How Side Chains Shape a Minibinder for a HAD-IA Family Hydrolase

The target is a HAD-IA family hydrolase from Leeia, and the binder is an 83-residue minibinder.

Target sequence: MPADTHRPFDLVVFDWDGTLMDSTAAIVQALQLAFERMGLPVPEKKACQHVIGLGLIDAMAYLAPALAETDHKQIAVHYREAYFATSQTLVLYDGANALLDELEQQGYYLAVATGKSRRGLNEALEVSGLQNRFHATRCADESFSKPNPAMLFDVMDRVGVSSARTIMIGDTTHDLRMAEAAGTAALGLTHGAHDLAALQAVPHLAILDDLPAIQQWLKAYRPG

Starting binder sequence: SQKELRKRLKEKIEELENASPENISEVLKDAEAFDREFIKALAADLEEGEGEDEEDSFTDEDLDLFEEFERLLNRRLAELQSQ

Predicted starting complex, target first:
């Protein structure tokens, strides 16, 4: 049964911010700066971390539910300017390239499912040098926001892999809930936006500290 | 000026709508640069004014048009990506 070459998954789907890209601090800072520049009460770090991975509209609804749509748009303008100013200097988490290289060598399909817009993801892929590493990518503005499973179904359909052979890797409960809704396996990462306690409350196969741990886990995992 | 940017915004929407397979890559590159320019102008406008009273401030209508532009840009980018 465990053939040396027989693995339980064929498709690995990654979130971007807080999973592959070390961007969560920059996102928090940009959100807080945007509220400050609007003269609004600045949300706490934990509230900002909660919305990482969501589309911008859903994020504003969570952070400023009492404000009108026009205020949300203005906050979003400040956020986008502040985030862009730092986004050119962001780096991948340690082990990201090594993990992607290893999975490619082993014949996995690789994909991204992200709350970023298409333009945001394309820019991030260019800055990080990963433009050609993924067989499929989906963004919140092309589909439905997490935890809706649509982005996962889209990448699965694109590469022809079933839910049973797909694993989602993310740093937020939004990722784990999306995987649950899609019927895929999921791994949580503690190095990003949501802490261990939050991740533990949502179905998962494991919660790991970093990308090298993901690589080890995938090699060792046996269903059952 | 904000007035010039509004005019260019309408032109960029038209260019995105009418782009052919031959020039879509150049049109998208130009639109991405304009998007960034417009965001910087919007952020600067919001910081200067106690509001967007008149004078040279961007209006809610300008913001709506900019959203239309960005939706179109992202749609055309996604179309190219799925090729």
């Amino acid at each position: 049964m465990p053939a040396d070459t027989h693995r339980p998954f064929d498709l690995v789907v990654f979130d971007w911010d807080g999973t592959l890209m070390d961007s969560t601090a920059a996102i928090v800072q940009a959100l807080q700066l945007a509220f400050e520049r609007m003269g609004l009460p600045v949300p706490e770090k934990k509230a900002c971390q909660h919305v990482i991975g969501l589309g911008l509209i859903d994020a504003m609804a969570y952070l400023a539910p009492a404000l009108a749509e026009t205020d949300h748009k203005q906050i979003a303008v400040h956020y986008r300017e502040a985030y862009f100013a730092t986004s050119q200097t962001l780096v991948l988490y340690d082990g990201a390239n090594a993990l992607l290289d290893e999975l490619e060598q082993q014949g996995y399909y690789l994909a991204v499912a992200t709350g970023k817009s298409r333009r945001g993801l394309n820019e991030a892929l260019e800055v990080s040098g990963l433009q050609n590493r993924f067989h499929a990518t989906r963004c919140a503005d092309e589909s439905f926001s997490k935890p809706n499973p649509a982005m996962l179904f889209d990448v699965m359909d694109r590469v022809g892999v079933s839910s049973a052979r797909t694993i989602m890797i993310g740093d937020t409960t939004h990722d784990l809930r999306m995987a649950e809704a899609a019927g895929t396996a999921a791994l949580g990462l503690t190095h990003g936006a949501h802490d261990l306690a939050a991740l533990q409350a949502v179905p998962h196969l494991a919660i790991l500290d970093d990308l090298p741990a993901i690589q080890q886990w995938l090699k060792a995992y046996r269903p059952g | 000026s904000q007035k010039e940017l509004r005019k260019r915004l309408k032109e960029k929407i038209e260019e995105l709508e009418n782009a052919s397979p031959e020039n879509i890559s150049e049109v998208l590159k130009d639109a991405e640069a304009f998007d960034r320019e417009f965001i910087k102008a919007l952020a600067a406008d919001l910081e200067e004014g106690e509001g967007e009273d008149e004078e040279d401030s961007f209006t809610d209508e300008d913001l709506d048009l900019f959203e239309e532009f960005e939706r179109l840009l992202n749609r055309r980018l996604a179309e190219l990506q799925s090729q």

Every structure here is a computed model, and every verdict on binding is a prediction drawn from such models, not a measurement.

The first trial makes the change I39T in the starting design, which serves as the first parent sequence. The I39T variant is predicted to bind the target better. Position 39 lies on the binder's second helix, where I39 packs against the target's R80 and E81. T39 touches V77, R80 and E81 only lightly, so the gain does not come from more contact at this position. A smaller, more polar side chain may simply suit these charged neighbors, and the binder's R36 now forms a salt bridge with the target's E81. T39 is carried forward.

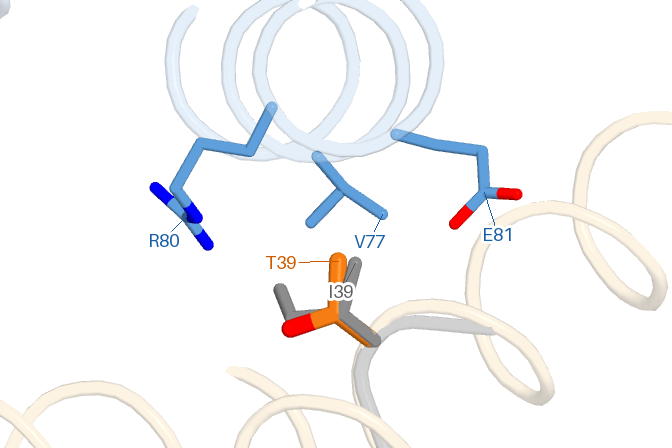
I39T on the binder, with the target's V77, R80 and E81; the old side chain is gray, the new one orange and the target's residues blue. Dashes in these pictures mark polar contacts in a single prediction; some don't hold up in repeat predictions, and the text doesn't count them.

The next trial is E70K, on the binder's third helix. With E70K, the binder is predicted to bind the target much less tightly. In the parent sequence E70 forms a salt bridge with the target's R80. The model finds no reliable placement for the variant, so there are no new contacts to compare. The likely reason is charge: lysine would set a positive group where a negative one had been answering an arginine. E70 stays.

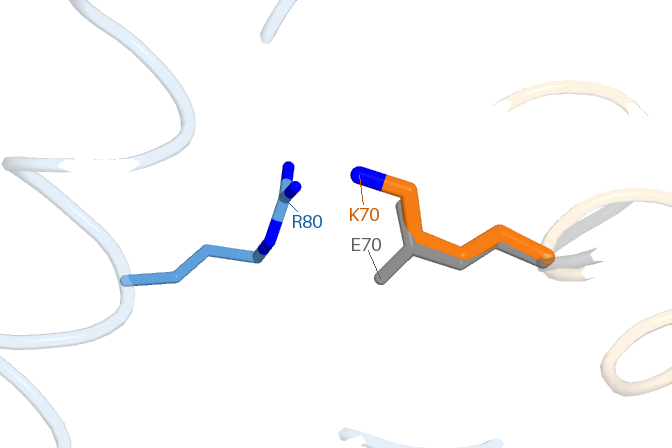
E70K laid onto the parent sequence's pose, with the target's R80.

The third trial changes another acid on the third helix, E67D. As a variant of the parent sequence, E67D is predicted to be an equally effective binder. E67 packs on the target's K73 and forms a salt bridge with it, while also lying near the like-charged E69 of the target. D67 keeps the packing on K73 but not the salt bridge. The shorter acid keeps the negative charge, which may be why so little changes. The parent sequence is kept.

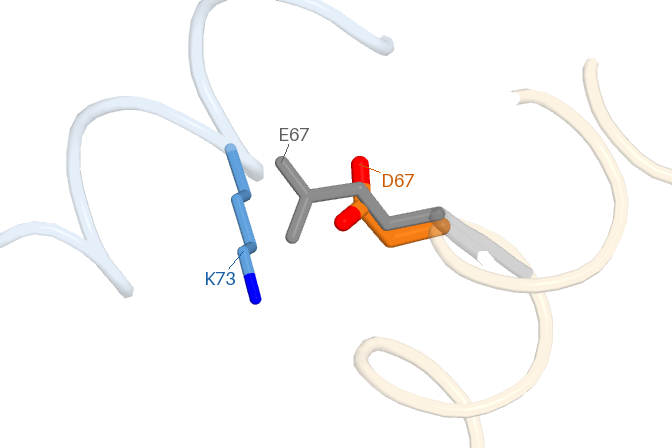
E67D on the binder, with the target's K73.

Trial four is L46Q, on the second helix. L46Q is probably a looser binder than the parent sequence. L46 packs on the target's Q74, V77 and H78. Q46 still reaches Q74 and H78, and adds a hydrogen bond to H78, but its contact with V77 is gone. The new hydrogen bond apparently does not repay the loss of a greasy side chain beside a greasy valine. L46 stays.

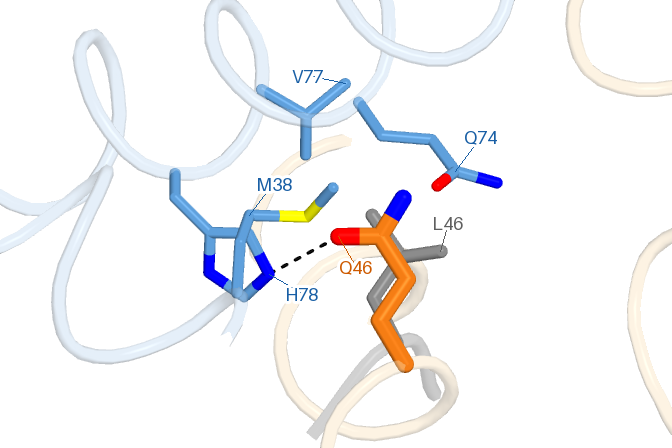
L46Q on the binder, with the target's M38, Q74, V77 and H78.

The fifth trial, L77Q, returns to the third helix. The L77Q variant is predicted to bind the target far worse. L77 packs on the target's R118 and R119. With glutamine the model again gives no trustworthy pose, so the new contacts cannot be read. Glutamine is close to leucine in size, which suggests that the loss of hydrophobic character is what hurts. L77 stays.

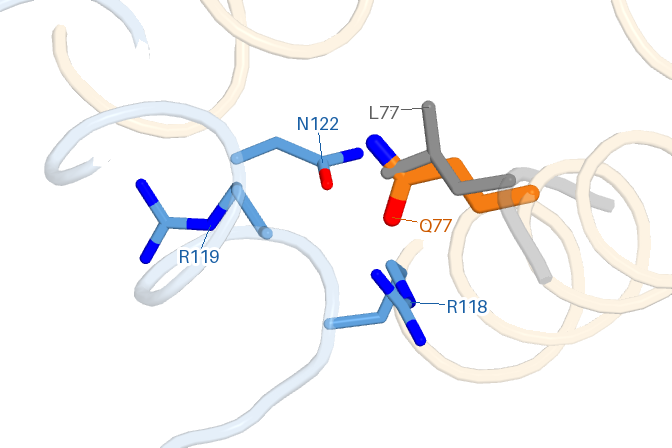
L77Q on the binder, with the target's R118, R119 and N122.

Trial six revisits position 70 with E70L. With E70L, the binder is predicted to bind the target more tightly. The salt bridge between E70 and the target's R80 disappears, and L70 packs on R80 instead. Elsewhere, the binder's E32 now forms a salt bridge with R119, D35 forms one with R80, and T39 makes a hydrogen bond to R80, while the bridge between R36 and E81 is lost. Packing by leucine, with D35 taking over the charge pairing to R80, may account for the gain. L70 is carried forward.

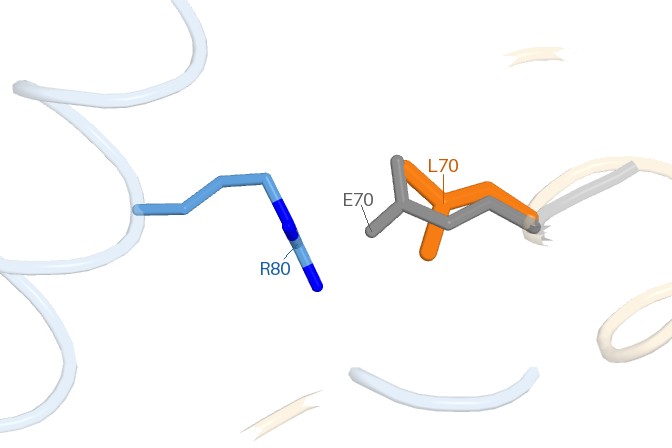
E70L on the binder, with the target's R80.

The seventh trial makes two changes together, K40H + N74D, one on each of these helices. As a variant of the parent sequence, K40H + N74D is predicted to be a stronger binder. K40 packs on the target's E81; H40 does too, and adds a hydrogen bond to it. N74 packs on R118 and D141 and its side chain hydrogen-bonds to the backbone of R118 and R119. D74 packs on both arginines, keeps the hydrogen bond to the backbone of R119 and forms a salt bridge with R119, though it lies near the like-charged D141. E32 loses its contacts with R119. Either change could be responsible, and this trial cannot separate them. Both are carried forward.

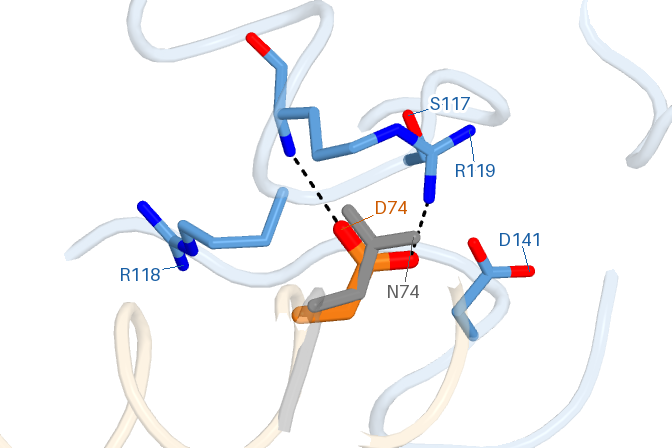
N74D on the binder, with the target's S117, R118, R119 and D141.

Trial eight is A78G, on the third helix. A78G is probably indistinguishable from the parent sequence in binding. A78 packs on the target's E142, and G78 only grazes R118 and E142. Alanine's side chain is a single methyl group, so there is little to lose. A78 stays.

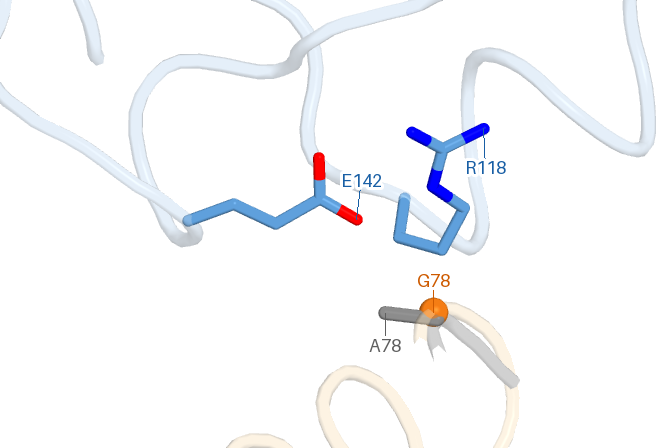
A78G on the binder, with the target's R118 and E142.

In the ninth trial the change is D74Q. The D74Q variant is predicted to bind the target far worse. D74 makes the salt bridge and backbone hydrogen bond to R119 described above. The model has no dependable pose for Q74, so its contacts are unknown. Glutamine is both longer and uncharged, and this trial alone cannot say which matters. D74 stays.

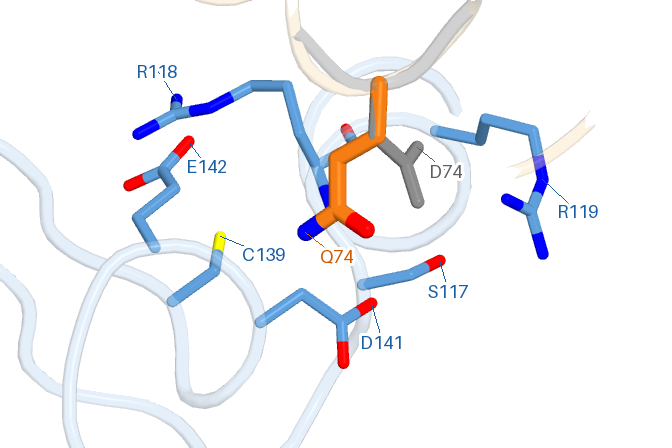
D74Q laid onto the parent sequence's pose, with the target's S117, R118, R119, C139, D141 and E142.

The tenth trial tries E67D again, now in the improved parent sequence. With E67D, the binder is predicted to bind the target just as tightly. E67 and D67 both pack on the target's K73, and the only loss is the packing of the binder's E47 on H78. As before, an acid of either length seems to serve. E67 stays.

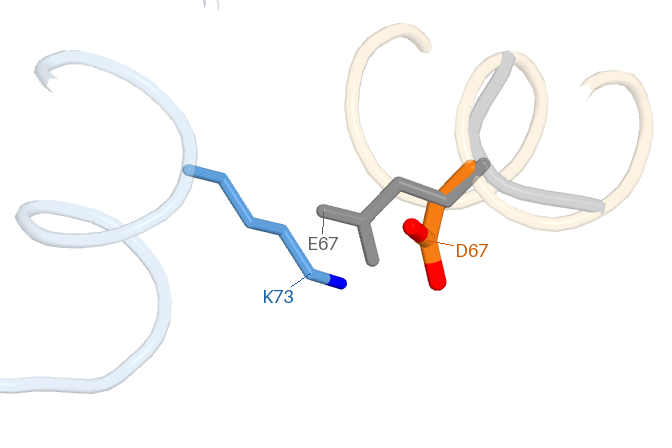
E67D in the newer parent sequence, with the target's K73.

Trial eleven is L70Q. As a variant of the parent sequence, L70Q is predicted to be a weaker binder. L70 packs on the target's R119, and its backbone hydrogen-bonds to the same residue. Q70 keeps the packing but not that hydrogen bond. The polar side chain appears to be a poorer fit than leucine here. L70 stays.

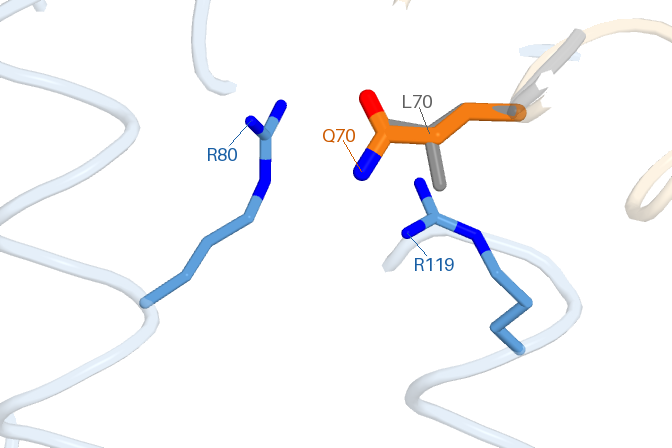
L70Q on the binder, with the target's R80 and R119.

The twelfth trial, D74N, restores the earlier asparagine while leaving H40 in place. D74N probably binds about as well as the parent sequence. N74 gives up the salt bridge with R119 but hydrogen-bonds to the backbone of both R118 and R119, and no longer sets a negative charge beside D141. These effects may balance. The result also suggests that H40 brought most of the gain in trial seven, since N74 with H40 is predicted to do about as well as D74 with H40. D74 stays.

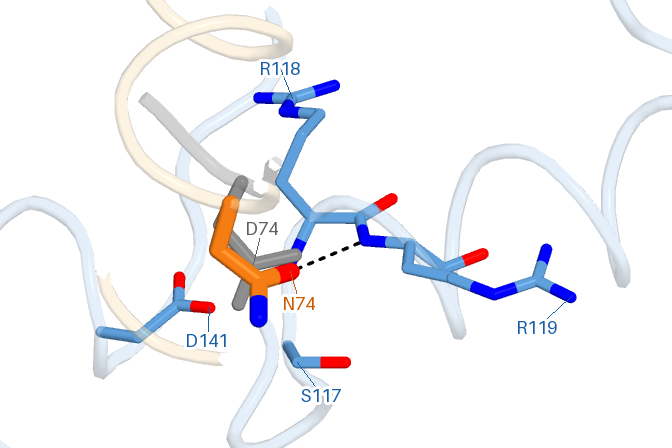
D74N on the binder, with the target's S117, R118, R119 and D141.

Trial thirteen pairs E47A + L70E. The E47A + L70E variant is predicted to bind the target far worse. E47, on the second helix, forms a salt bridge with the target's R37 and packs on H78; A47 merely brushes H78. E70 packs on R119 and forms salt bridges with R80 and R119, yet these do not rescue the design. Lost charge pairing at position 47 may contribute, but the two changes came together, so the blame cannot be divided. Neither is kept.

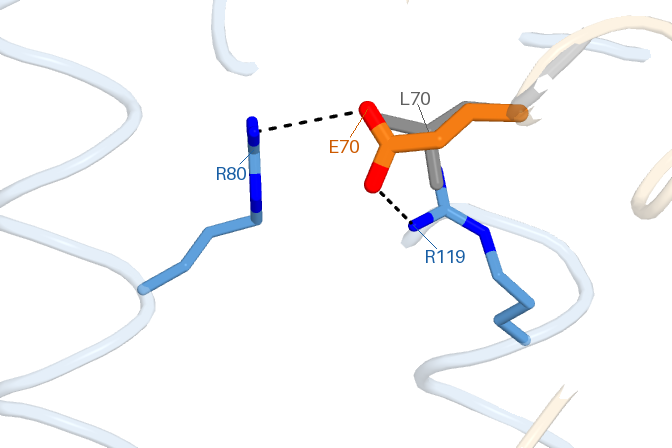
L70E on the binder, with the target's R80 and R119.

Trial fourteen is L77V. With L77V, the binder is predicted to bind the target less tightly. V77 still packs on R118 and R119, as L77 does. Salt bridges from E32 to R119 and from D35 to R80 appear, but L70 loses its packing on R119 and D74 its hydrogen bond to the backbone there. Valine is smaller than leucine, and may fill this spot less well. L77 stays.

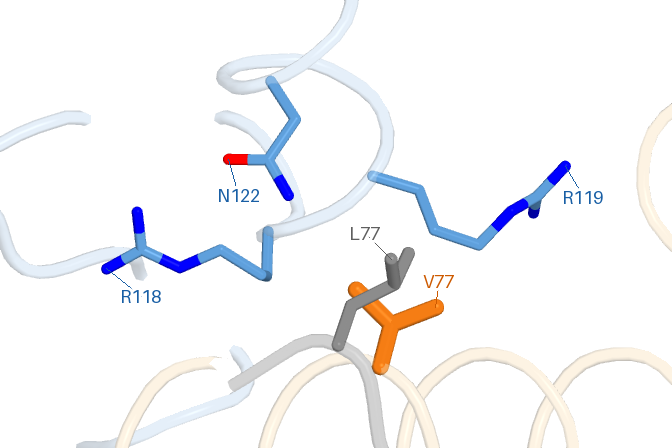
L77V on the binder, with the target's R118, R119 and N122.

Trial fifteen is R36A, on the second helix. As a variant of the parent sequence, R36A is predicted to be a weaker binder. R36 forms a salt bridge with the target's E81 and packs on F84, while A36 makes no lasting contact with the target. Losing both the charge and the bulk is the likely cause. R36 stays.

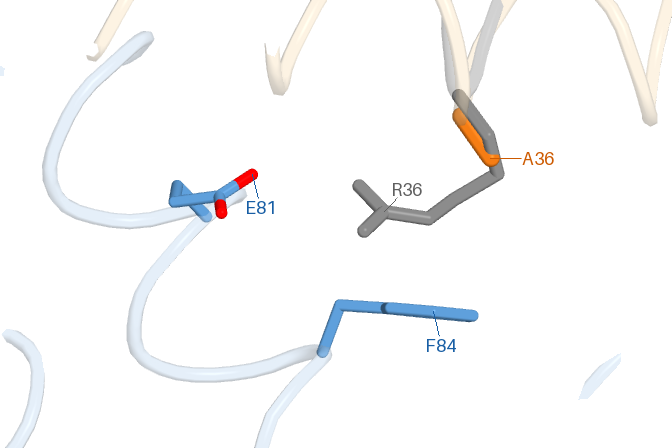
R36A on the binder, with the target's E81 and F84.

The overall best is therefore the design from trial seven, which carries I39T, E70L, K40H and N74D and is predicted to bind far better than the starting design.

Final binder sequence: SQKELRKRLKEKIEELENASPENISEVLKDAEAFDREFTHALAADLEEGEGEDEEDSFTDEDLDLFEEFLRLLDRRLAELQSQ

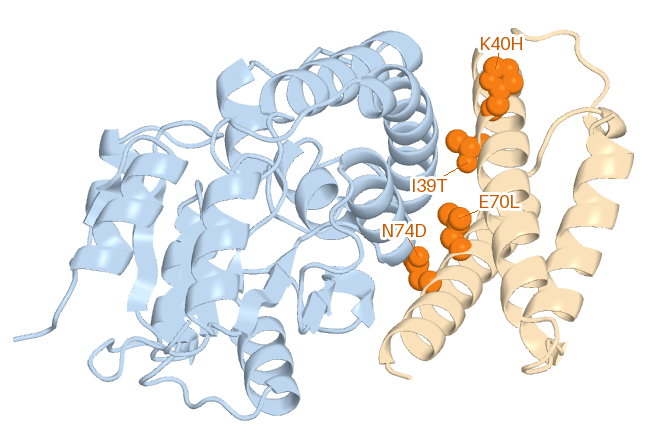
The whole final complex, with the target in pale blue, the binder in pale orange and the side chains that differ from the start as orange spheres.

Taken together, the predictions favor a binder that sets two helices against this target, each with its own demands. On the second helix, they favor a hydrophobic leucine at 46, facing V77, and an arginine at 36, facing E81 and F84. Threonine is preferred to isoleucine at 39, and histidine at 40 probably helps beside E81. On the third helix, leucine is favored at both 70 and 77, against R80, R118 and R119. Position 77 tolerates neither a polar glutamine nor, to a lesser degree, a smaller valine. At 70, leucine is preferred to glutamate and glutamine, and lysine fares very badly. Position 74 accepts aspartate or asparagine but not the longer glutamine, position 67 accepts either acid beside K73, and position 78 needs only something small, alanine or glycine. Glutamate at 47 may matter for its pairing with R37, but it was never tested alone. The main things to avoid are a positive charge near R80 and polar replacements for the leucines. A new hydrogen bond or salt bridge is no guarantee of a better design, as L46Q and E47A + L70E both show.